# Designing a minibinder for RNA 2',3'-cyclic phosphodiesterase

The target is the RNA 2',3'-cyclic phosphodiesterase of a candidate division WOR-3 bacterium.

Target sequence: MAEIRSFIALEIPEEIKAEIYRYIENFKKDNLPVKWVEKENLHITLIFLGERDLTFLAKVKEILRNIAKDFKSFPINLKDFGFFPNAKKPRVFWIGIEKNKNLIIQIEEKLKEKLKAIGFKPEEREFFPHLTIGRFRESLNCEKYLSLKYQSKEFLIDKLTLFKSTLTGKGPLYEVIVSYDLSLK

Starting binder sequence: MEEELKKLSKEELKELLEKYLKEYAKGKSDKTSREIIREIMEIFMENDETEAYRQAMEYLGGDEIDQFF

Here is the predicted structure of the unmutated complex.
């Protein structure tokens, strides 16, 4: 009854989301079998928590608050398109991260470490920071999109956010549970 | 574990996948369960079949499935 589906993520500025969505609108003209991520839902996921009770989430909030103090806010930029697992038979269409990708990885590693201490069982595969723009209902060869260039301007990562996720008929609905500012240093 | 999974029929794989996806969605999966989910999805992808991916999408929505690729 009192379980909430949630994940930890980095938020993207509205100007950047609008820029990305213009590319998405152009991709829609290609009639790909893709469920496109809604503009308001564009984000960089760090950790999926699944459905957790409120006691567990209270511990997650405390971990987030403390970790946010340990990292200085930092700029990133987005660069180029990619696909998981590959462009020949894709399932996930994403945009990469160029500047300071290492810092995002360090934050995720610290989060995993602290979450393990409260019983979270993290994914063991290597974390690969990315921004998902769409998910394929069926695969088709998308190699032609690998030559398409994109580079965003720099923008600041200045907070860690815990999102509630609700699955609806129109796709996921994300609501902020809590957000903690990174250090200004 | 992949070798044992490849001995199963498509229907058996889909049933096993359903079991573990339900556990995952409730936050109760362990490392072995997640690896089984991933291995079943890989078996279907190797055969150019999307049933497992579509099945997973019903439980994970869009946001959680990325970690399995």
């Amino acid at each position: 009854m009192a379980e909430i589906r949630s994940f930890i993520a980095l938020e993207i500025p509205e100007e950047i989301k609008a820029e990305i969505y213009r590319y998405i609108e152009n991709f829609k003209k290609d009639n790909l079998p893709v469920k496109w991520v809604e503009k308001e839902n564009l984000h960089i996921t760090l950790i999926f928590l699944g459905e957790r009770d409120l006691t567990f989430l209270a511990k997650v909030k405390e971990i987030l608050r403390n970790i946010a103090k340990d990292f200085k806010s930092f700029p990133i930029n987005l660069k180029d398109f990619g696909f998981f697992p590959n462009a020949k038979k894709p399932r996930v269409f994403w945009i990469g991260i160029e500047k300071n990708k290492n810092l995002i990885i360090q934050i995720e590693e610290k989060l995993k470490e602290k979450l393990k201490a409260i019983g979270f069982k993290p994914e063991e595969r290597e974390f690969f920071p990315h921004l998902t723009i769409g998910r394929f209902r069926e695969s088709l060869n998308c190699e032609k999109y690998l030559s398409l260039k994109y580079q965003s301007k720099e923008f600041l990562i200045d907070k860690l956010t815990l999102f509630k996720s609700t699955l609806t008929g129109k796709g996921p609905l994300y609501e902020v549970i809590v957000s903690y500012d990174l250090s200004l240093k | 574990m992949e070798e044992e999974l490849k001995k199963l029929s498509k229907e058996e794989l889909k049933e096993l996948l359903e079991k573990y996806l339900k556990e995952y969605a409730k936050g109760k999966s362990d490392k072995t369960s997640r690896e089984i989910i991933r291995e079943i999805m890989e078996i279907f992808m190797e055969n150019d079949e999307t049933e497992a991916y579509r099945q997973a999408m019903e439980y994970l929505g869009g946001d959680e499935i990325d970690q399995f690729f």

Every structure and binding outcome here comes from computation rather than measurement.

## Around the target's Lys89 and Arg91

Q: How does a variant changing the binder's aspartate 48 to serine bind compared with the incumbent, the best design so far?

A: It is predicted to bind about as well, so the starting design stays. Asp48, in the loop between helices 3 and 4, forms a salt bridge with the target's Lys89, while serine finds no lasting partner. That bridge may be dispensable, or a new one between binder Glu42 and target Arg91 may compensate.

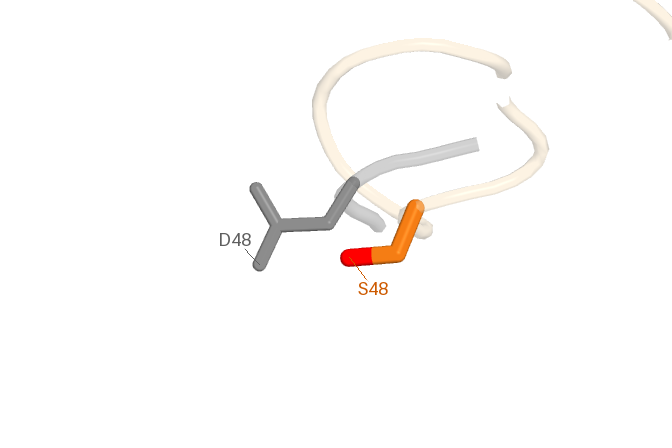
Aspartate 48 to serine, with the old binder laid onto the new pose: the old side chain is gray, the new one orange, and target residues, blue in close-ups, are too distant to appear here. These views use one predicted model apiece and draw its polar contacts as dashes; the text follows the consensus of the predictions, so the two can differ.

Q: What happens to binding on changing methionine 45 to asparagine and tyrosine 53 to serine together?

A: Predicted binding is greatly enhanced, and this variant becomes the incumbent. On helix 3, Met45 rests against the target's Pro85 and Arg91; asparagine stays against Arg91 and hydrogen bonds to the target backbone at Lys89. On helix 4, Tyr53 lies against the target's Arg91 and Phe136 and bonds to their backbones; serine instead bonds to the Arg91 side chain.

Elsewhere, binder Tyr24 now meets target Phe48. Smaller polar side chains may let the binder settle better around the target's Arg91, though neither change can be credited alone.

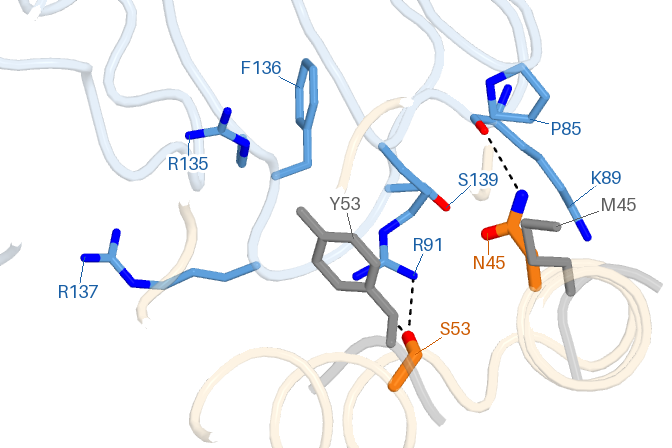
Methionine 45 to asparagine and tyrosine 53 to serine, with target residues including Pro85, Lys89, Arg91 and Phe136.

## Helix 3 and the binder's loops

Q: In what direction, if any, does changing lysine 31 to glutamine move binding?

A: Sharply upward in the prediction, and the change is kept. Lys31, on helix 3, simply leans on the target's Glu124. Glutamine keeps that contact and adds hydrogen bonds to the target's Glu123 and the backbone of Glu124, while binder Glu35 gains a salt bridge with target Arg125. A well-placed neutral amide seems to serve this acidic spot better than a positive charge.

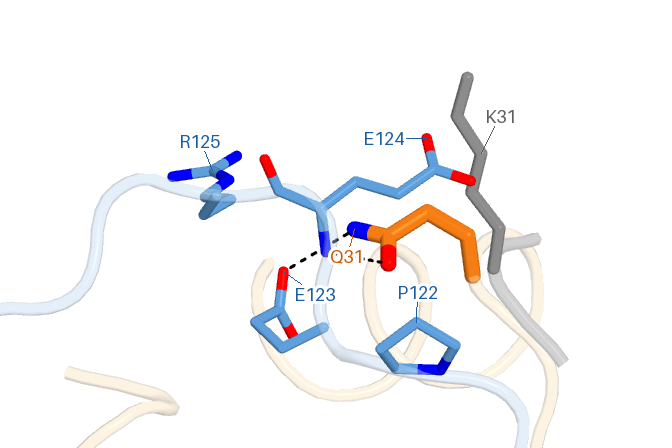
Lysine 31 to glutamine, beside target Pro122, Glu123, Glu124 and Arg125.

Q: Were the binder to change isoleucine 65 to tyrosine, how would it fare?

A: Worse than the incumbent, according to the prediction. Ile65, in the binder's tail, sits against the target's Arg135, and tyrosine also reaches its Val92. However, binder Asp63 trades its links to target Arg5, Ser165 and Tyr174 for target His43 and Thr45. Fitting the larger ring may pull this neighbor away from better partners.

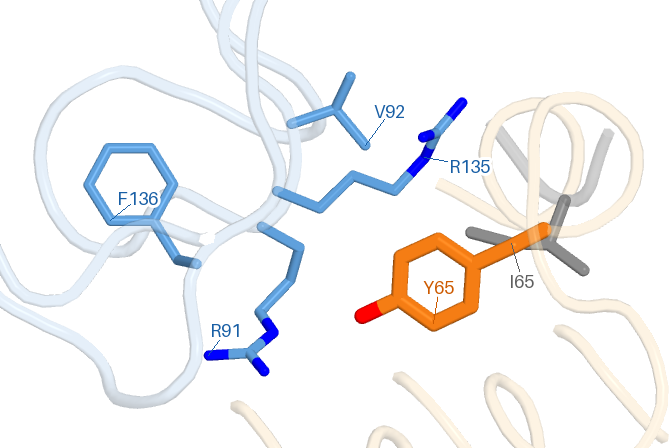
Isoleucine 65 to tyrosine, with target Arg91, Val92, Arg135 and Phe136.

Q: How does the arginine 38 to leucine variant bind compared with the incumbent?

A: It is predicted to bind far more weakly. Arg38, on helix 3, forms a salt bridge with the target's Glu123 and lies along its Arg125 despite their shared charge. The leucine variant cannot be placed reliably on the target, so its contacts are unknown. Losing the salt bridge is a plausible cause.

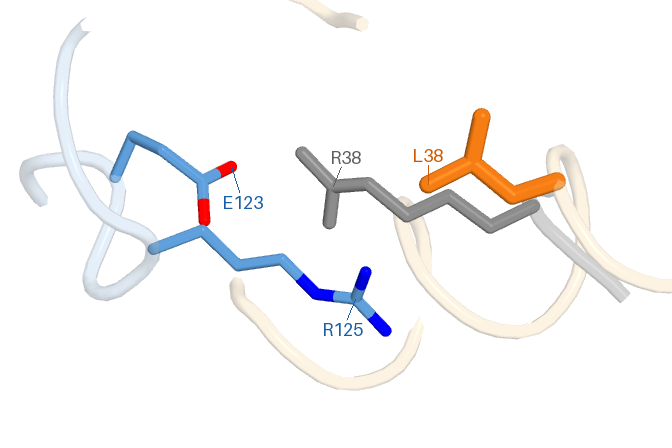
Arginine 38 to leucine, laid onto the earlier design's pose beside target Glu123 and Arg125.

Q: What is the consequence of changing glycine 27 to arginine?

A: Greatly reduced binding is predicted. Gly27, in the loop after helix 2, hydrogen bonds through its backbone to the target's Arg52. With arginine there, no trustworthy bound arrangement emerges. The turn may need glycine's flexibility, or a bulky positive side chain may be unwelcome beside a target arginine.

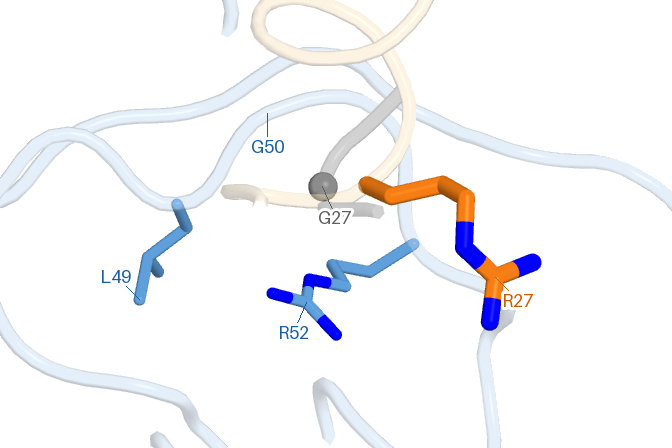
Glycine 27 to arginine, laid onto the earlier design's pose near target Leu49, Gly50 and Arg52.

## Helix 4, the tail and the supporting helices

Q: Which way, if at all, does changing threonine 50 to asparagine shift binding?

A: Upward, as computed, making this the new incumbent. Thr50, on helix 4, touches the target's Arg91 and Glu138. Asparagine hydrogen bonds to that arginine and rests against target Arg137 and Glu138, while binder Leu60 gains contact with target Phe48. The amide's longer reach probably allows a bond that threonine misses.

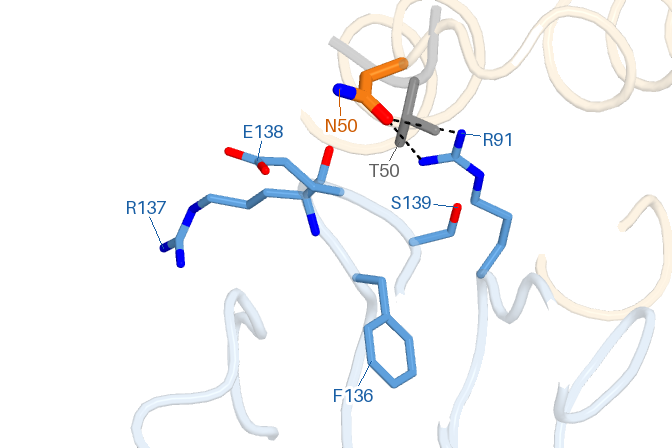
Threonine 50 to asparagine, with target residues including Arg91, Arg137 and Glu138.

Q: How would the binder fare with a change of lysine 6 to glutamate?

A: It is expected to be on par with the incumbent, which stays. Neither residue at this helix 1 position holds a contact with the target, which probably explains why reversing the charge matters so little.

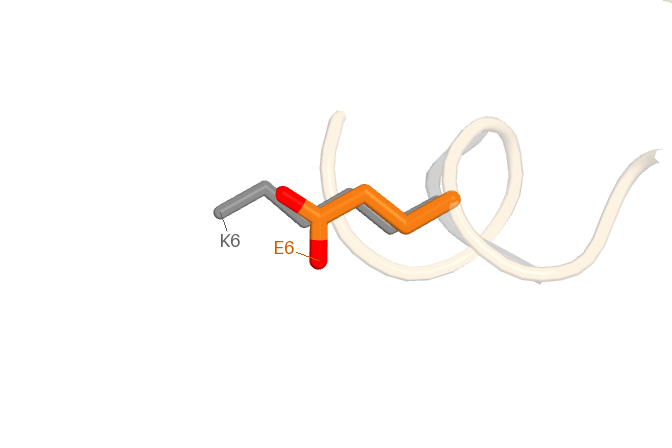
Lysine 6 to glutamate, with no target residue near enough to draw.

Q: How well does the glutamine 67 to lysine variant bind?

A: It is modelled as binding more weakly than the incumbent. In the tail, Gln67 nestles among the target's Phe84, Phe128 and His130 and hydrogen bonds to the Phe128 backbone. Lysine gives this up and only grazes target Glu123. The aromatic niche appears to suit a neutral amide better than a charged amine.

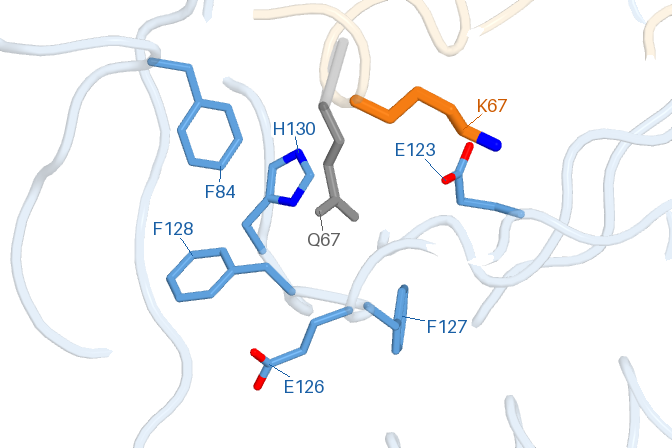
Glutamine 67 to lysine, with target residues including Phe84, Glu123, Phe128 and His130.

Q: What follows from changing both leucine 16 to isoleucine and glutamate 58 to lysine?

A: Predicted binding is reduced, and neither change is kept. Position 16, on helix 2, has no stable target contact in either form. Glu58, on helix 4, only brushes the target's Leu167, and lysine loses even that. Binder Asn50 and Met57 also leave target Arg137, suggesting a disturbance of helix 4 that either change could cause.

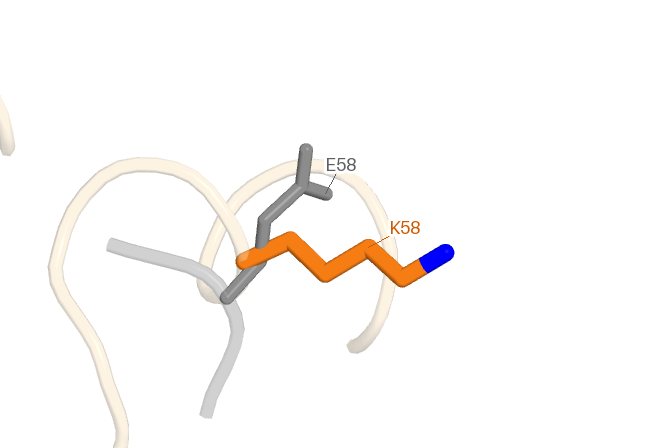
Glutamate 58 to lysine, with no target residue within drawing range.

Q: In what direction, if any, does changing leucine 17 to valine take binding?

A: Steeply downward, the prediction says. Neither side chain at this helix 2 position engages the target, yet the binder shifts its pose. Its Tyr24, Ala25 and Gly27 lose their respective target partners Phe48, Glu51 and Arg52, and different contacts form. Valine is shorter and less suited to a helix, so it may alter the internal packing that positions this stretch.

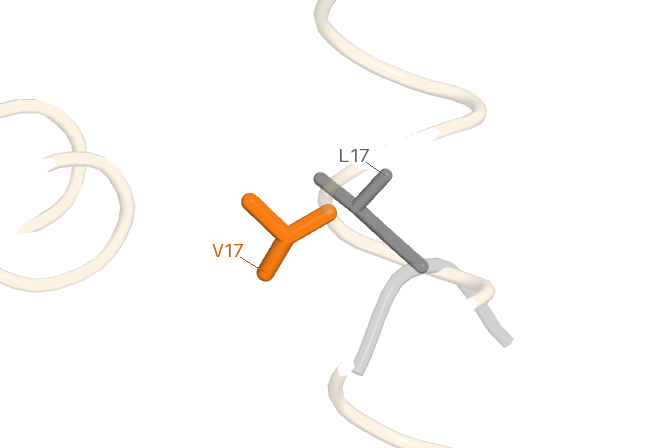
Leucine 17 to valine, with no target residue close enough to show.

Q: Were the binder to change serine 53 to phenylalanine and glutamate 58 to lysine, how would it do?

A: It is expected to do worse than the incumbent. Ser53 now hydrogen bonds to the target's Arg91 and Phe136 backbone, whereas phenylalanine can only lean on that arginine. Lys58 again loses the faint contact with target Leu167. The missing hydroxyl is a reasonable suspect, but Lys58 appears in both weakened double variants, so the cause remains open.

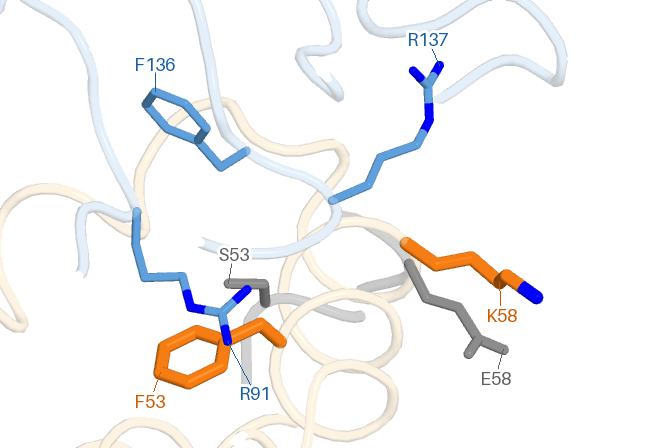
Serine 53 to phenylalanine and glutamate 58 to lysine, with target Arg91, Phe136 and Arg137.

## Near the target's Glu123 and Arg5

Q: How does the arginine 34 to leucine variant compare with the incumbent?

A: Its predicted binding is much weaker. From helix 3, Arg34 hydrogen bonds to the target backbone at Lys121 and Pro122 and forms a salt bridge with target Glu123. Leucine merely touches that glutamate. Binder Gln31 also loses its bond to it, and binder Glu35 its bridge to target Arg125, suggesting that Arg34 anchors a wider polar network.

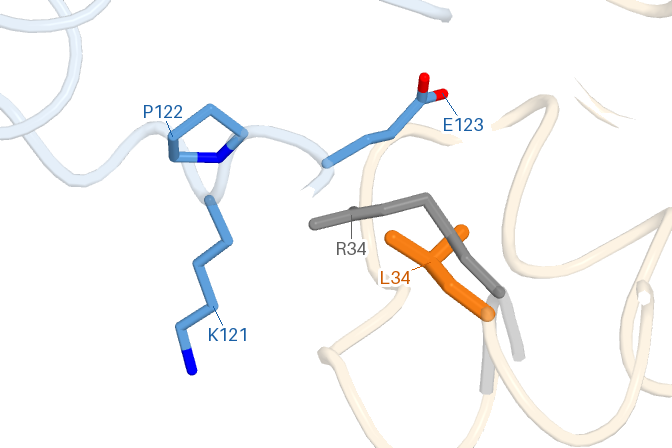
Arginine 34 to leucine, beside target Lys121, Pro122 and Glu123.

Q: What does changing tyrosine 59 to phenylalanine do to binding?

A: Computed binding is essentially unaltered, and tyrosine stays. This helix 4 residue hydrogen bonds to the target's Arg5 through its backbone, as phenylalanine does too. The hydroxyl therefore seems to add little.

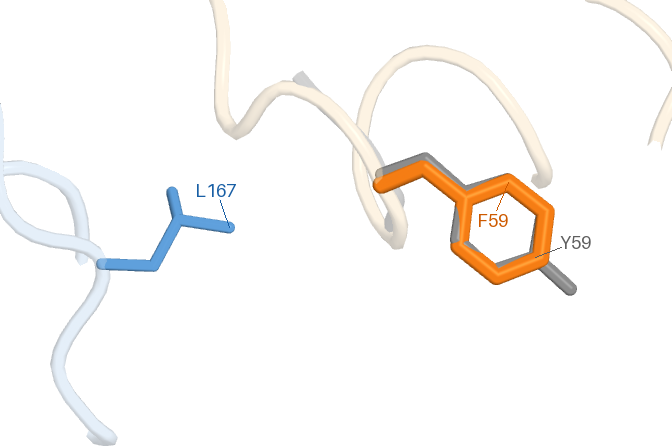
Tyrosine 59 to phenylalanine, near target Leu167.

Q: Which way, if any, does binding move on changing phenylalanine 68 to valine?

A: Far downward in the prediction. Phe68, in the tail, only skims the target's Glu123, and valine has no settled contact, so direct contacts hardly explain the drop. The ring may help organize the binder itself, since its Glu35 loses the bridge to target Arg125 and its Leu60 leaves target Phe48.

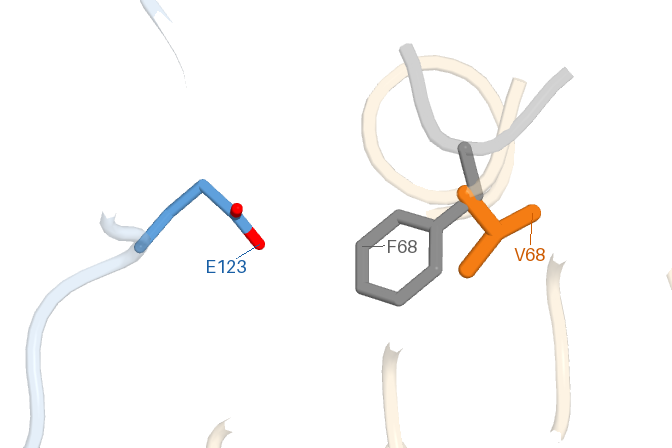
Phenylalanine 68 to valine, near target Glu123.

Q: How would a variant changing glycine 61 to lysine fare?

A: Far worse than the incumbent, as modelled. Gly61, just past helix 4, lightly touches the target's Arg135, Leu167 and Pro172. Lysine settles against that leucine, but binder Asn50 and Met57 lose target Arg137, and binder Ser53 loses its bond to the target's Phe136 backbone. A long side chain here may lever helix 4 out of place.

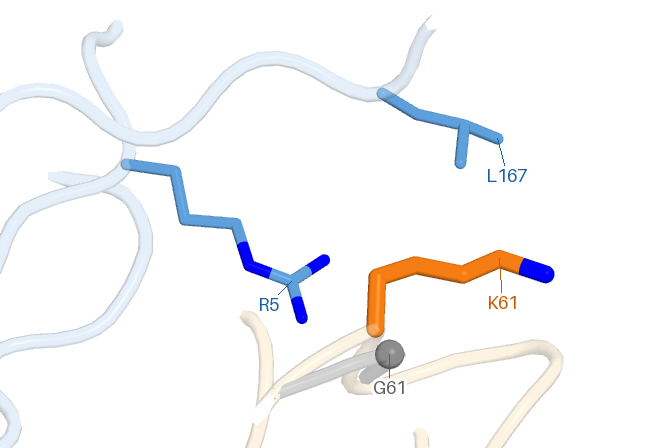
Glycine 61 to lysine, with target Arg5 and Leu167.

Q: How does the alanine 25 to serine variant bind relative to the incumbent?

A: It is predicted to bind more weakly. Either residue on helix 2 makes a backbone-to-backbone hydrogen bond with the target's Glu51, and serine adds a bond to target Arg5. Meanwhile, binder Tyr59 loses its own bond to that arginine, and binder Leu60 leaves target Phe48. The new hydroxyl may compete for a partner that is already well used.

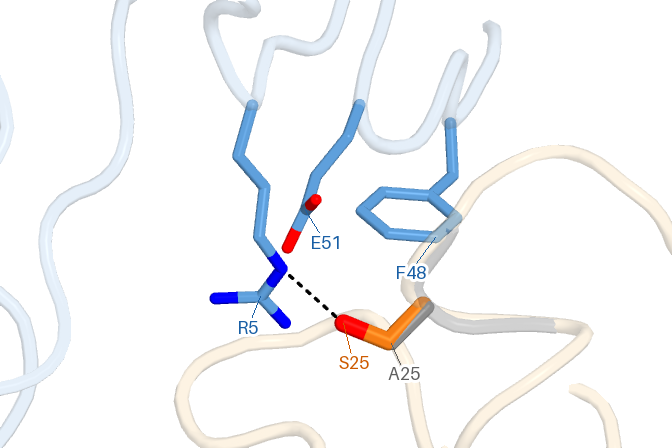
Alanine 25 to serine, with target Arg5, Phe48 and Glu51.

## The whole interface

The best design carries lysine 31 to glutamine, methionine 45 to asparagine, threonine 50 to asparagine and tyrosine 53 to serine. It is predicted to bind far better than the starting design, with a confidently modelled interface.

Final binder sequence: MEEELKKLSKEELKELLEKYLKEYAKGKSDQTSREIIREIMEIFNENDENEASRQAMEYLGGDEIDQFF

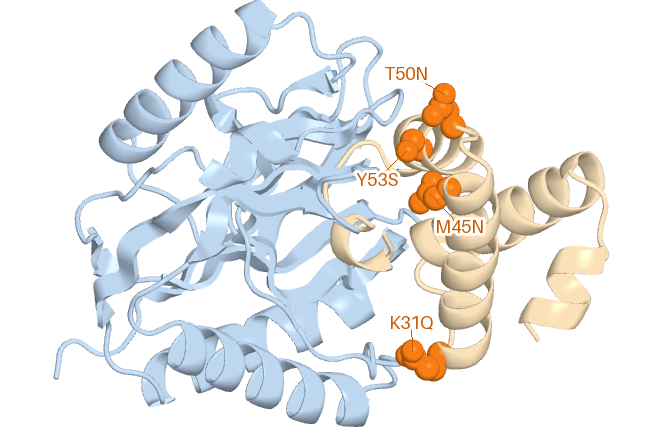
The final complex, with the target pale blue, the binder pale orange and the side chains that differ from the start as orange spheres.

The predictions favor well-placed polar side chains against this target. Facing the target stretch from Lys121 to Arg125, they favor arginine over leucine at binder positions 34 and 38, with glutamine at 31. Around the target's Arg91, they favor compact hydrogen-bonding residues: asparagine at binder position 50, and asparagine at 45 paired with serine at 53. In the binder's tail, Gln67 suits the aromatic niche, and isoleucine is preferred to tyrosine at 65.

They also favor keeping the binder residues that seem to set its shape: Gly27 and Gly61 in the loops, and Leu17 and Phe68 despite their scant or absent target contact. They argue against long positive side chains at those glycines, valine at those hydrophobic positions, and new contacts that displace existing ones, as with serine at binder position 25.